# Nanobody mutations at the N-terminal strands of ZapA

An exposed protein strand presents a mixed chemical problem: its backbone needs precisely placed hydrogen-bond partners, while the surrounding side chains may be oily, polar or charged. The site on cell division protein ZapA was of this kind, with N-terminal strands lying beside a helix bearing both acidic and basic groups. All structures and binding effects described here were computed, and none was measured.

ZapA sequence: MAQVMLDIGGRPHAVACRDGEESRVRMLGAMLAERWPVADRAAGGLSAERAMLFVALMLADDLDEAAHRPPEGAAVSEIALTRIADRLEGLAQALEQSPLEQSPPSA

Starting nanobody: QWQLVESGGGLVQAGGSLRLSCTASGFTVSRHVTGWYRQTAGNEREWVAFIDSGGGTTYADSVKGRFTISRDNAKNTVYLQMNSLKPEDTAVYYCAAYEFGNPDPSWGQGTPVTVSS

Predicted complex (target, then binder):
Amino acid sequence: MAQVMLDIGGRPHAVACRDGEESRVRMLGAMLAERWPVADRAAGGLSAERAMLFVALMLADDLDEAAHRPPEGAAVSEIALTRIADRLEGLAQALEQSPLEQSPPSA
Amino acid sequence: QWQLVESGGGLVQAGGSLRLSCTASGFTVSRHVTGWYRQTAGNEREWVAFIDSGGGTTYADSVKGRFTISRDNAKNTVYLQMNSLKPEDTAVYYCAAYEFGNPDPSWGQGTPVTVSS
């Protein structure tokens, strides 16, 4: 058993992991930290828990996109990027207006 | 029972250096996140630097480039080399280490550091 420290949004998180997985866990933590500023802003800067929920939703959206939309052409990629931005804005607005309630996921 | 004993604190002029030591017993520093927090009067403890199981280091923005954390596994000891000290670094410095599954660290007694201008 090993342990790594993740700095996410200026907050320390000690996370246990298997021996030899330290670098991978740090890489995964960096992916969370990368998304933190957008998520924290969407949470109004008021709740670290809500900000982490938004990080999790951003990652879930990325995972869903990867599972359902293989890459095509460059023009399609630009349209896909616009849709991603619109969906994230909509999720942030919905979470700001109400408790955590999931609408049917968009494709 | 985990114990953490800090040493090396004191009075130093701005621009000077100090080296803090934290000797651990009851656990092996190479398997746990171990490092330093500091606290000024009337404020919460703030993290300063950590070294983890793989030797990865993490520093607060306010100390990056000035402080270096290191570990001597044979002595079960963690060090904080503090260079280019500023009056703002004046605080009680606490060694801290994390048990697996516990979000809160175990603390040492603290060692005071005063940086005069």
């Amino acid at each position: 058993m090993a342990q790594v420290m993740l700095d996410i949004g200026g907050r320390p998180h000690a996370v246990a992991c298997r021996d030899g997985e330290e670098s991978r866990v740090r890489m995964l933590g960096a992916m969370l930290a990368e998304r933190w500023p957008v998520a924290d802003r969407a949470a109004g800067g008021l709740s670290a828990e809500r900000a982490m929920l938004f990080v999790a939703l951003m990652l879930a959206d990325d995972l869903d996109e990867a599972a359902h939309r293989p890459p095509e052409g460059a023009a399609v990629s630009e349209i896909a990027l616009t849709r991603i931005a619109d969906r994230l804005e909509g999720l942030a607005q919905a979470l700001e207006q109400s408790p955590l309630e999931q609408s049917p996921p968009s494709a | 029972q985990w114990q953490l004993v800090e040493s090396g604190g004191g009075l130093v002029q701005a621009g000077g250096s100090l080296r803090l030591s934290c000797t651990a017993s009851g656990f092996t520093v190479s398997r746990h996140v171990t490092g330093w927090y500091r606290q000024t009067a009337g404020n919460e403890r703030e993290w300063v630097a950590f070294i983890d199981s793989g030797g990865g280091t993490t520093y607060a923005d306010s100390v990056k480039g000035r402080f270096t954390i290191s570990r001597d596994n044979a002595k079960n000891t963690v060090y904080l080399q503090m260079n280019s000290l500023k009056p703002e670094d004046t605080a009680v410095y606490y060694c801290a280490a994390y048990e697996f599954g516990n979000p809160d660290p175990s603390w040492g007694q603290g060692t005071p550091v005063t940086v005069s201008s």

Numbering is sequential along each chain and follows no antibody scheme. All mutations were in the nanobody.

## CDR2 and the strand edge

Round 1 tested S53E+Y98M. In CDR2, S53 lay against ZapA A2 and Q3 and hydrogen-bonded to the Q3 backbone, while Y98 in CDR3 touched ZapA M5 and A14. Predicted affinity fell sharply, and no reliable binding geometry emerged. A long, charged side chain may have crowded the strand, or the aromatic ring may have been missed.

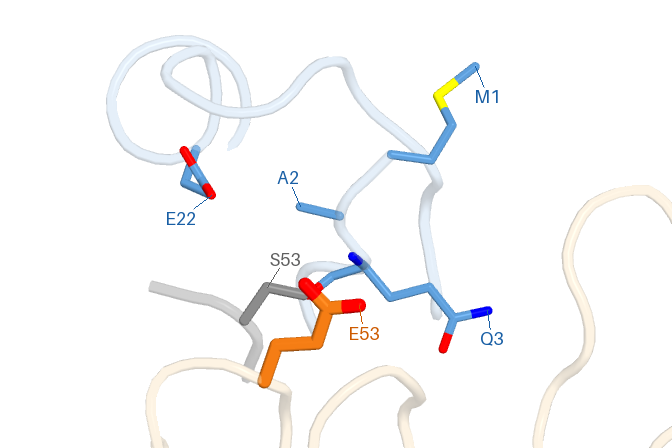
S53E is shown with the old side chain in gray, the new one in orange, and ZapA M1, A2, Q3 and E22 in blue. Here and below, any dashes link polar atoms that lie close in one sampled model; the text follows the consensus of the predictions, so the two can differ.

Round 2 applied S53T+T58M to the starting design, changing the same serine and a CDR2 threonine that only grazed ZapA M5 and D7. The variant was a better predicted binder and became the current lead. T53 kept the hydrogen bonds to ZapA Q3, and M58 lay along ZapA M5, L6 and D7. Methionine's longer reach plausibly helped, although neither mutation was tested alone.

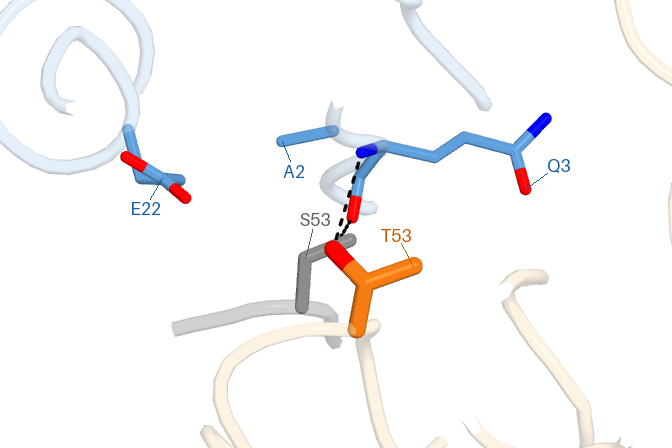
S53T is shown beside ZapA A2, Q3 and E22.

## The strand face and the N-terminus

Round 3 introduced V33L+D52K. V33 in CDR1 made a backbone hydrogen bond to ZapA Q3 and nestled against Q3, V4 and M5; D52 in CDR2 formed a salt bridge with ZapA R26. Predicted affinity dropped steeply, leaving no dependable model of the complex. Lysine would be expected to repel the arginine, and leucine may have been too bulky.

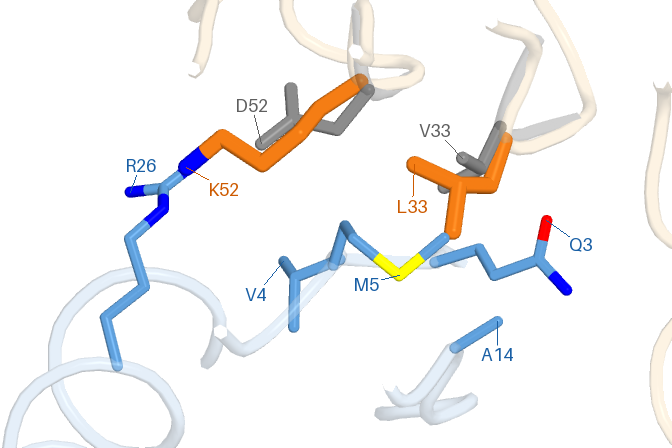
V33L+D52K is overlaid on the earlier design's pose, with ZapA Q3, V4, M5, A14 and R26.

In round 4, H32N+F100I replaced a CDR1 histidine that brushed ZapA Q3 and a CDR3 ring resting on ZapA M1, Q3 and A16. Predicted affinity was essentially unchanged, so the current lead stayed. N32 remained peripheral, and I100 still touched ZapA M1 and A16, suggesting that an aliphatic group could supply much of the ring's packing.

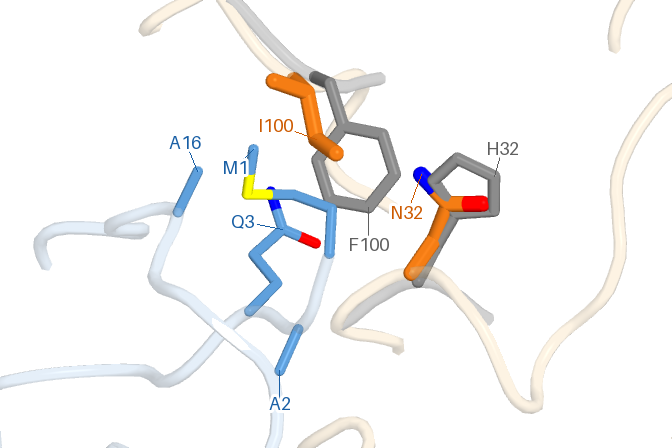
H32N+F100I is shown with ZapA M1, A2, Q3 and A16.

Round 5, M58L+F100D, altered that ring again, along with the methionine spanning ZapA M5, L6 and D7. Predicted affinity held about level, and the pair was not adopted. L58 no longer reached ZapA L6, while D100 exchanged packing for a hydrogen bond to ZapA Q3. That bond may have offset the lost nonpolar contact.

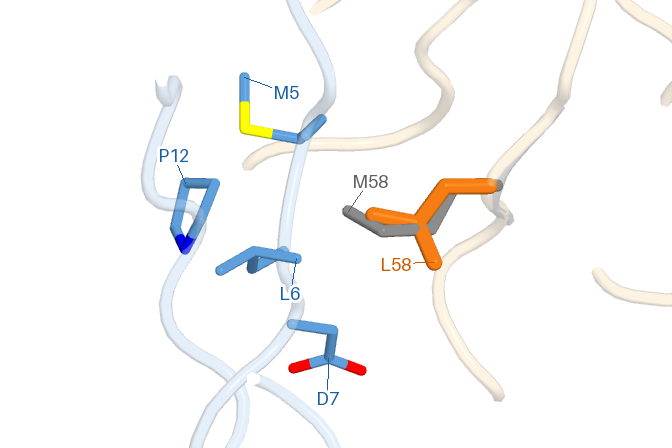
M58L is shown near ZapA M5, L6, D7 and P12.

Round 6 combined G56V+F100Y. G56 in CDR2 scarcely reached ZapA R26, and F100 covered ZapA M1, Q3 and A16. Predicted affinity rose, and both mutations entered the current lead. V56 now leaned on ZapA R26, while Y100 preserved the ring's contacts. Valine's added nonpolar surface, tyrosine's hydroxyl or both could account for the gain.

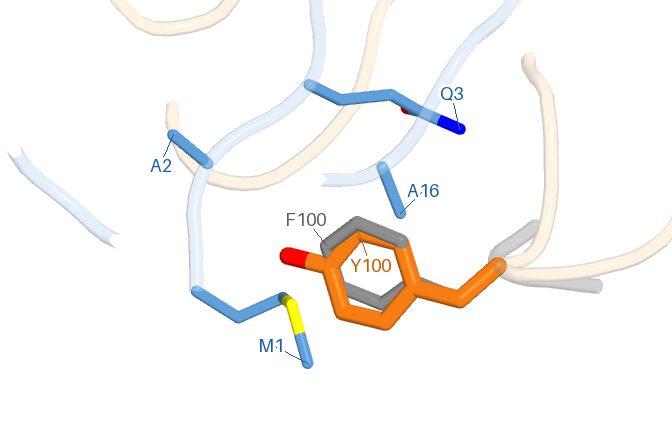
F100Y is shown beside ZapA M1, A2, Q3 and A16.

Round 7 made the single mutation M58I, at the contact with ZapA M5, L6 and D7. It was an about equally good predicted binder and was not retained. I58 touched only ZapA M5, but nanobody R31 gained a salt bridge to ZapA D19 and framework W47 met ZapA D7, possibly compensating for the shorter side chain.

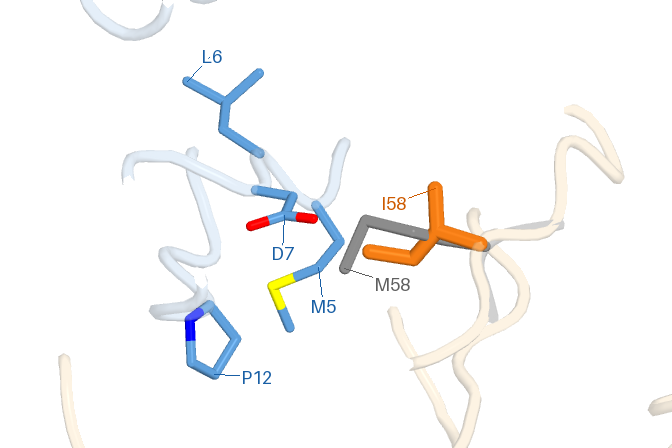
M58I is shown with ZapA M5, L6, D7 and P12.

## Around ZapA Q3

Round 8 tested V33N, where valine had hydrogen-bonded through its backbone to ZapA Q3 and fitted against Q3, V4 and M5. The result was a much poorer predicted binder that could not be placed with confidence. Asparagine is close to valine in size, so its polarity probably suited this largely nonpolar spot badly.

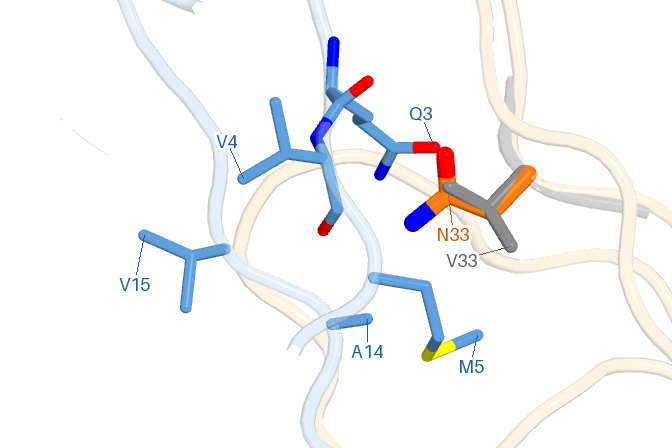
V33N is shown among ZapA Q3, V4, M5, A14 and V15.

In round 9, E99T changed a CDR3 glutamate with only a glancing contact to ZapA Q3. Predicted affinity fell. T99 gained a backbone hydrogen bond to ZapA Q3 as neighboring Y98 lost its own, which suggested an unfavorable shift in the loop.

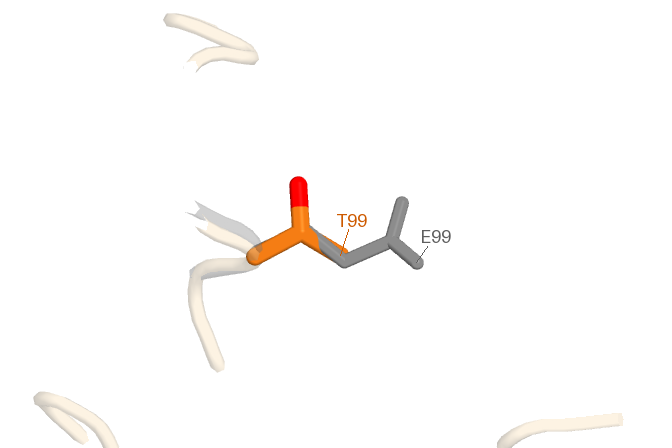
E99T is shown with no ZapA residue close enough to be drawn.

Round 10 introduced T53V+Y100V. T53 touched ZapA A2 and Q3 and bonded to the Q3 backbone, and Y100 lay over ZapA M1, Q3 and A16. A large fall in predicted affinity followed, with no trustworthy pose. Valine resembles threonine in shape but lacks its hydroxyl, so lost hydrogen bonding was one possible cause; reduced coverage at position 100 was another.

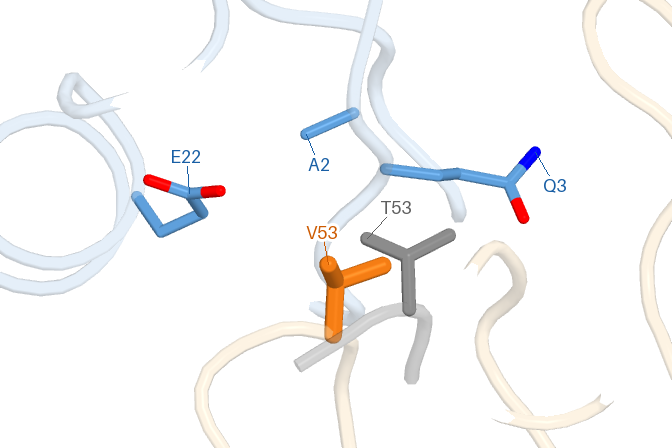
T53V is shown near ZapA A2, Q3 and E22.

Round 11, Y100D+G101S, replaced the same tyrosine and an adjacent glycine that had no persistent target contact. Predicted affinity fell markedly. D100 hydrogen-bonded to ZapA Q3 but gave up the packing, S101 made no lasting contact, and nanobody R31 gained a salt bridge to ZapA D19. Aspartate had been tolerated in round 5, so the loss may have reflected the different background, including the removal of tyrosine, or a need for glycine's flexibility.

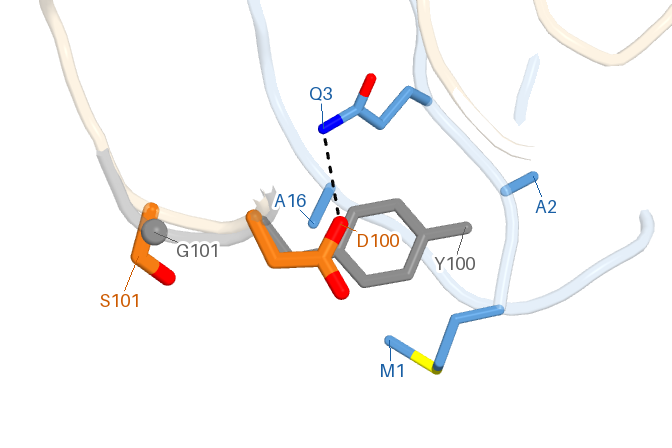
Y100D+G101S is shown with ZapA M1, A2, Q3 and A16.

## CDR2 and the charged helix

Round 12 tested G54D at a CDR2 position that made no consistent contact with ZapA. Predicted affinity rose, and the mutation joined the current lead. D54 formed a salt bridge with ZapA R26 and touched E22, while nanobody D52 gained a hydrogen bond to the ZapA M5 backbone. These gains apparently outweighed repulsion from the like-charged E22.

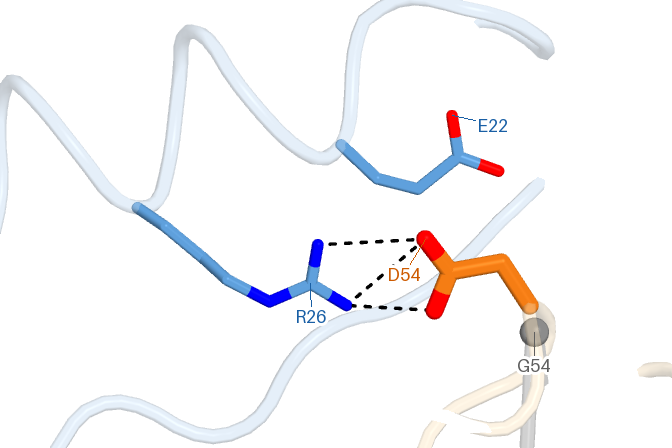
G54D is shown beside ZapA E22 and R26.

In round 13, F50Y+D54F changed that helix-facing aspartate and a CDR2 ring seated on ZapA M5 and P12. This variant was a far poorer predicted binder, with no well-defined placement. Phenylalanine could not maintain the salt bridge, and the added hydroxyl at position 50 may have been awkward against nonpolar neighbors.

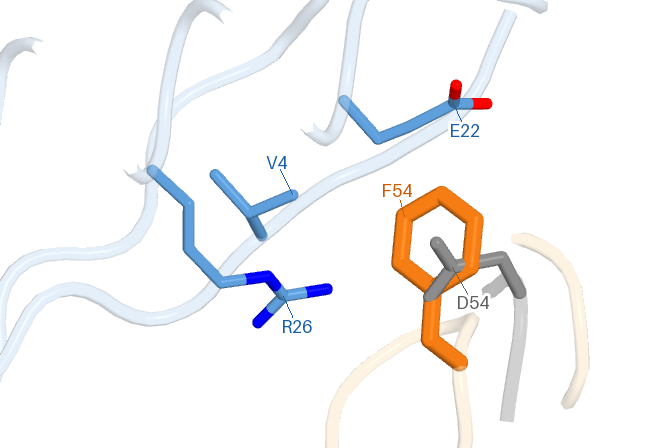
D54F is shown with ZapA V4, E22 and R26.

## The ZapA M5 patch and the polar rim

Round 14 made Y98V, replacing a tyrosine that contacted ZapA M5 and A14 and formed a backbone hydrogen bond to Q3. Predicted affinity dropped substantially. V98 kept that bond and touched ZapA Q3 and A14, but not M5. Other contacts rearranged, and nanobody W47 lost its hydrogen bond to ZapA G10. The ring's reach to M5 probably helped seat the whole interface.

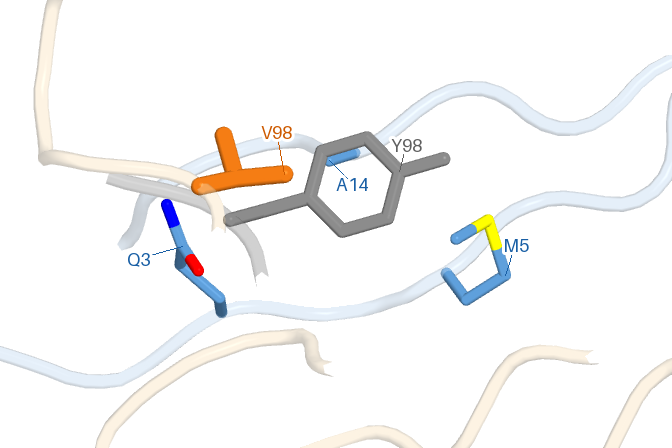
Y98V is shown near ZapA Q3, M5 and A14.

Round 15 tested R31W+H32D in CDR1. R31 hydrogen-bonded to the ZapA M1 backbone and paired with ZapA D19, whereas H32 only skimmed ZapA Q3. Predicted affinity fell steeply, and the modelled binding mode became uncertain. Removing a positive charge and adding a negative one near an acidic target residue was a plausible cause, as was tryptophan's bulk.

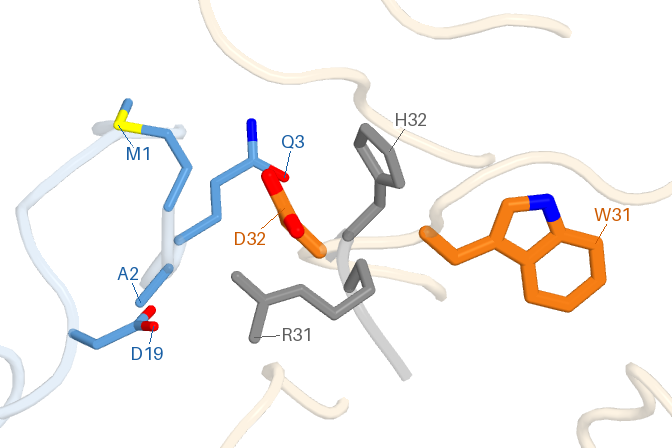
R31W+H32D is overlaid on the earlier design's pose, with ZapA M1, A2, Q3 and D19.

Round 16 introduced F50M at the ring touching ZapA M5 and P12. It yielded a much poorer predicted binder. M50 reached the same residues, so its own contacts did not explain the loss. Elsewhere, some contacts formed, but nanobody V33, W47 and D54 lost interactions with ZapA V4, G10 and E22, respectively. The rigid ring may have held an alignment that flexible methionine could not.

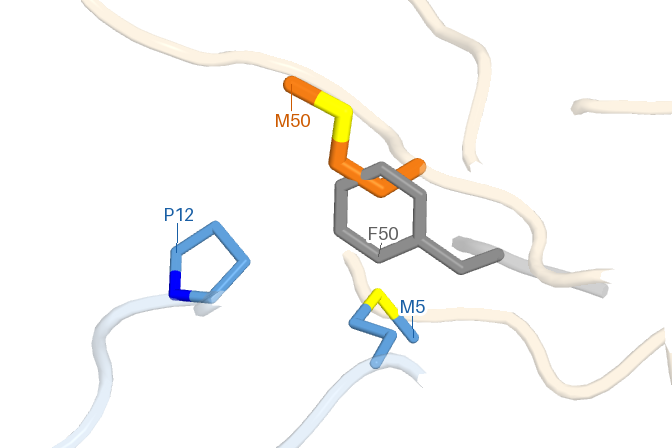
F50M is shown beside ZapA M5 and P12.

## The whole interface

The best design was the current lead from round 12, carrying S53T+G54D+G56V+T58M+F100Y. It was a far better predicted binder than the starting nanobody, and its interface was modelled with confidence.

Final nanobody: QWQLVESGGGLVQAGGSLRLSCTASGFTVSRHVTGWYRQTAGNEREWVAFIDTDGVTMYADSVKGRFTISRDNAKNTVYLQMNSLKPEDTAVYYCAAYEYGNPDPSWGQGTPVTVSS

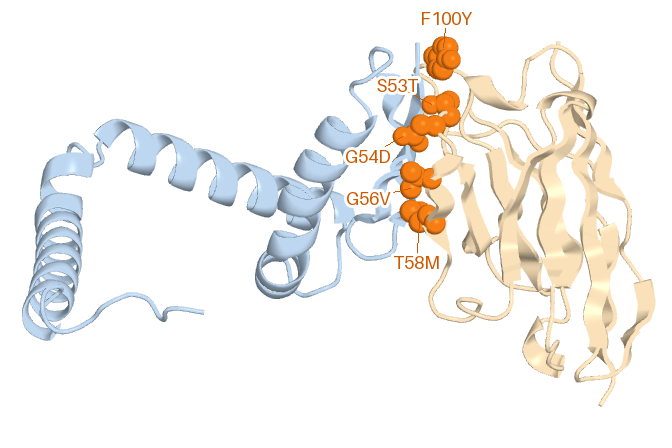
The final complex is shown with ZapA in pale blue, the nanobody in pale orange, and side chains that differ from the start as orange spheres.

The predictions favored a binder that hydrogen-bonded to ZapA Q3 through positions 33, 53 and 98 and surrounded ZapA M5 with nonpolar surface. That meant a compact valine at 33, phenylalanine at 50, tyrosine at 98 and a small hydroxyl-bearing residue at 53. Around this core, they favored aspartates at 52 and 54 and valine at 56 facing ZapA R26, with arginine at 31 facing ZapA D19. Positions 58 and 100 were more permissive, although methionine and tyrosine gave broad contact there.

The clearest changes to avoid, each predicted to weaken binding on its own, were polar asparagine at 33, loss of the ring at 50 or 98, and threonine at 99. Paired mutations also argued, less directly, against reversing the charge at 52, removing the charge at 31 or 54, and giving up the hydroxyl at 53.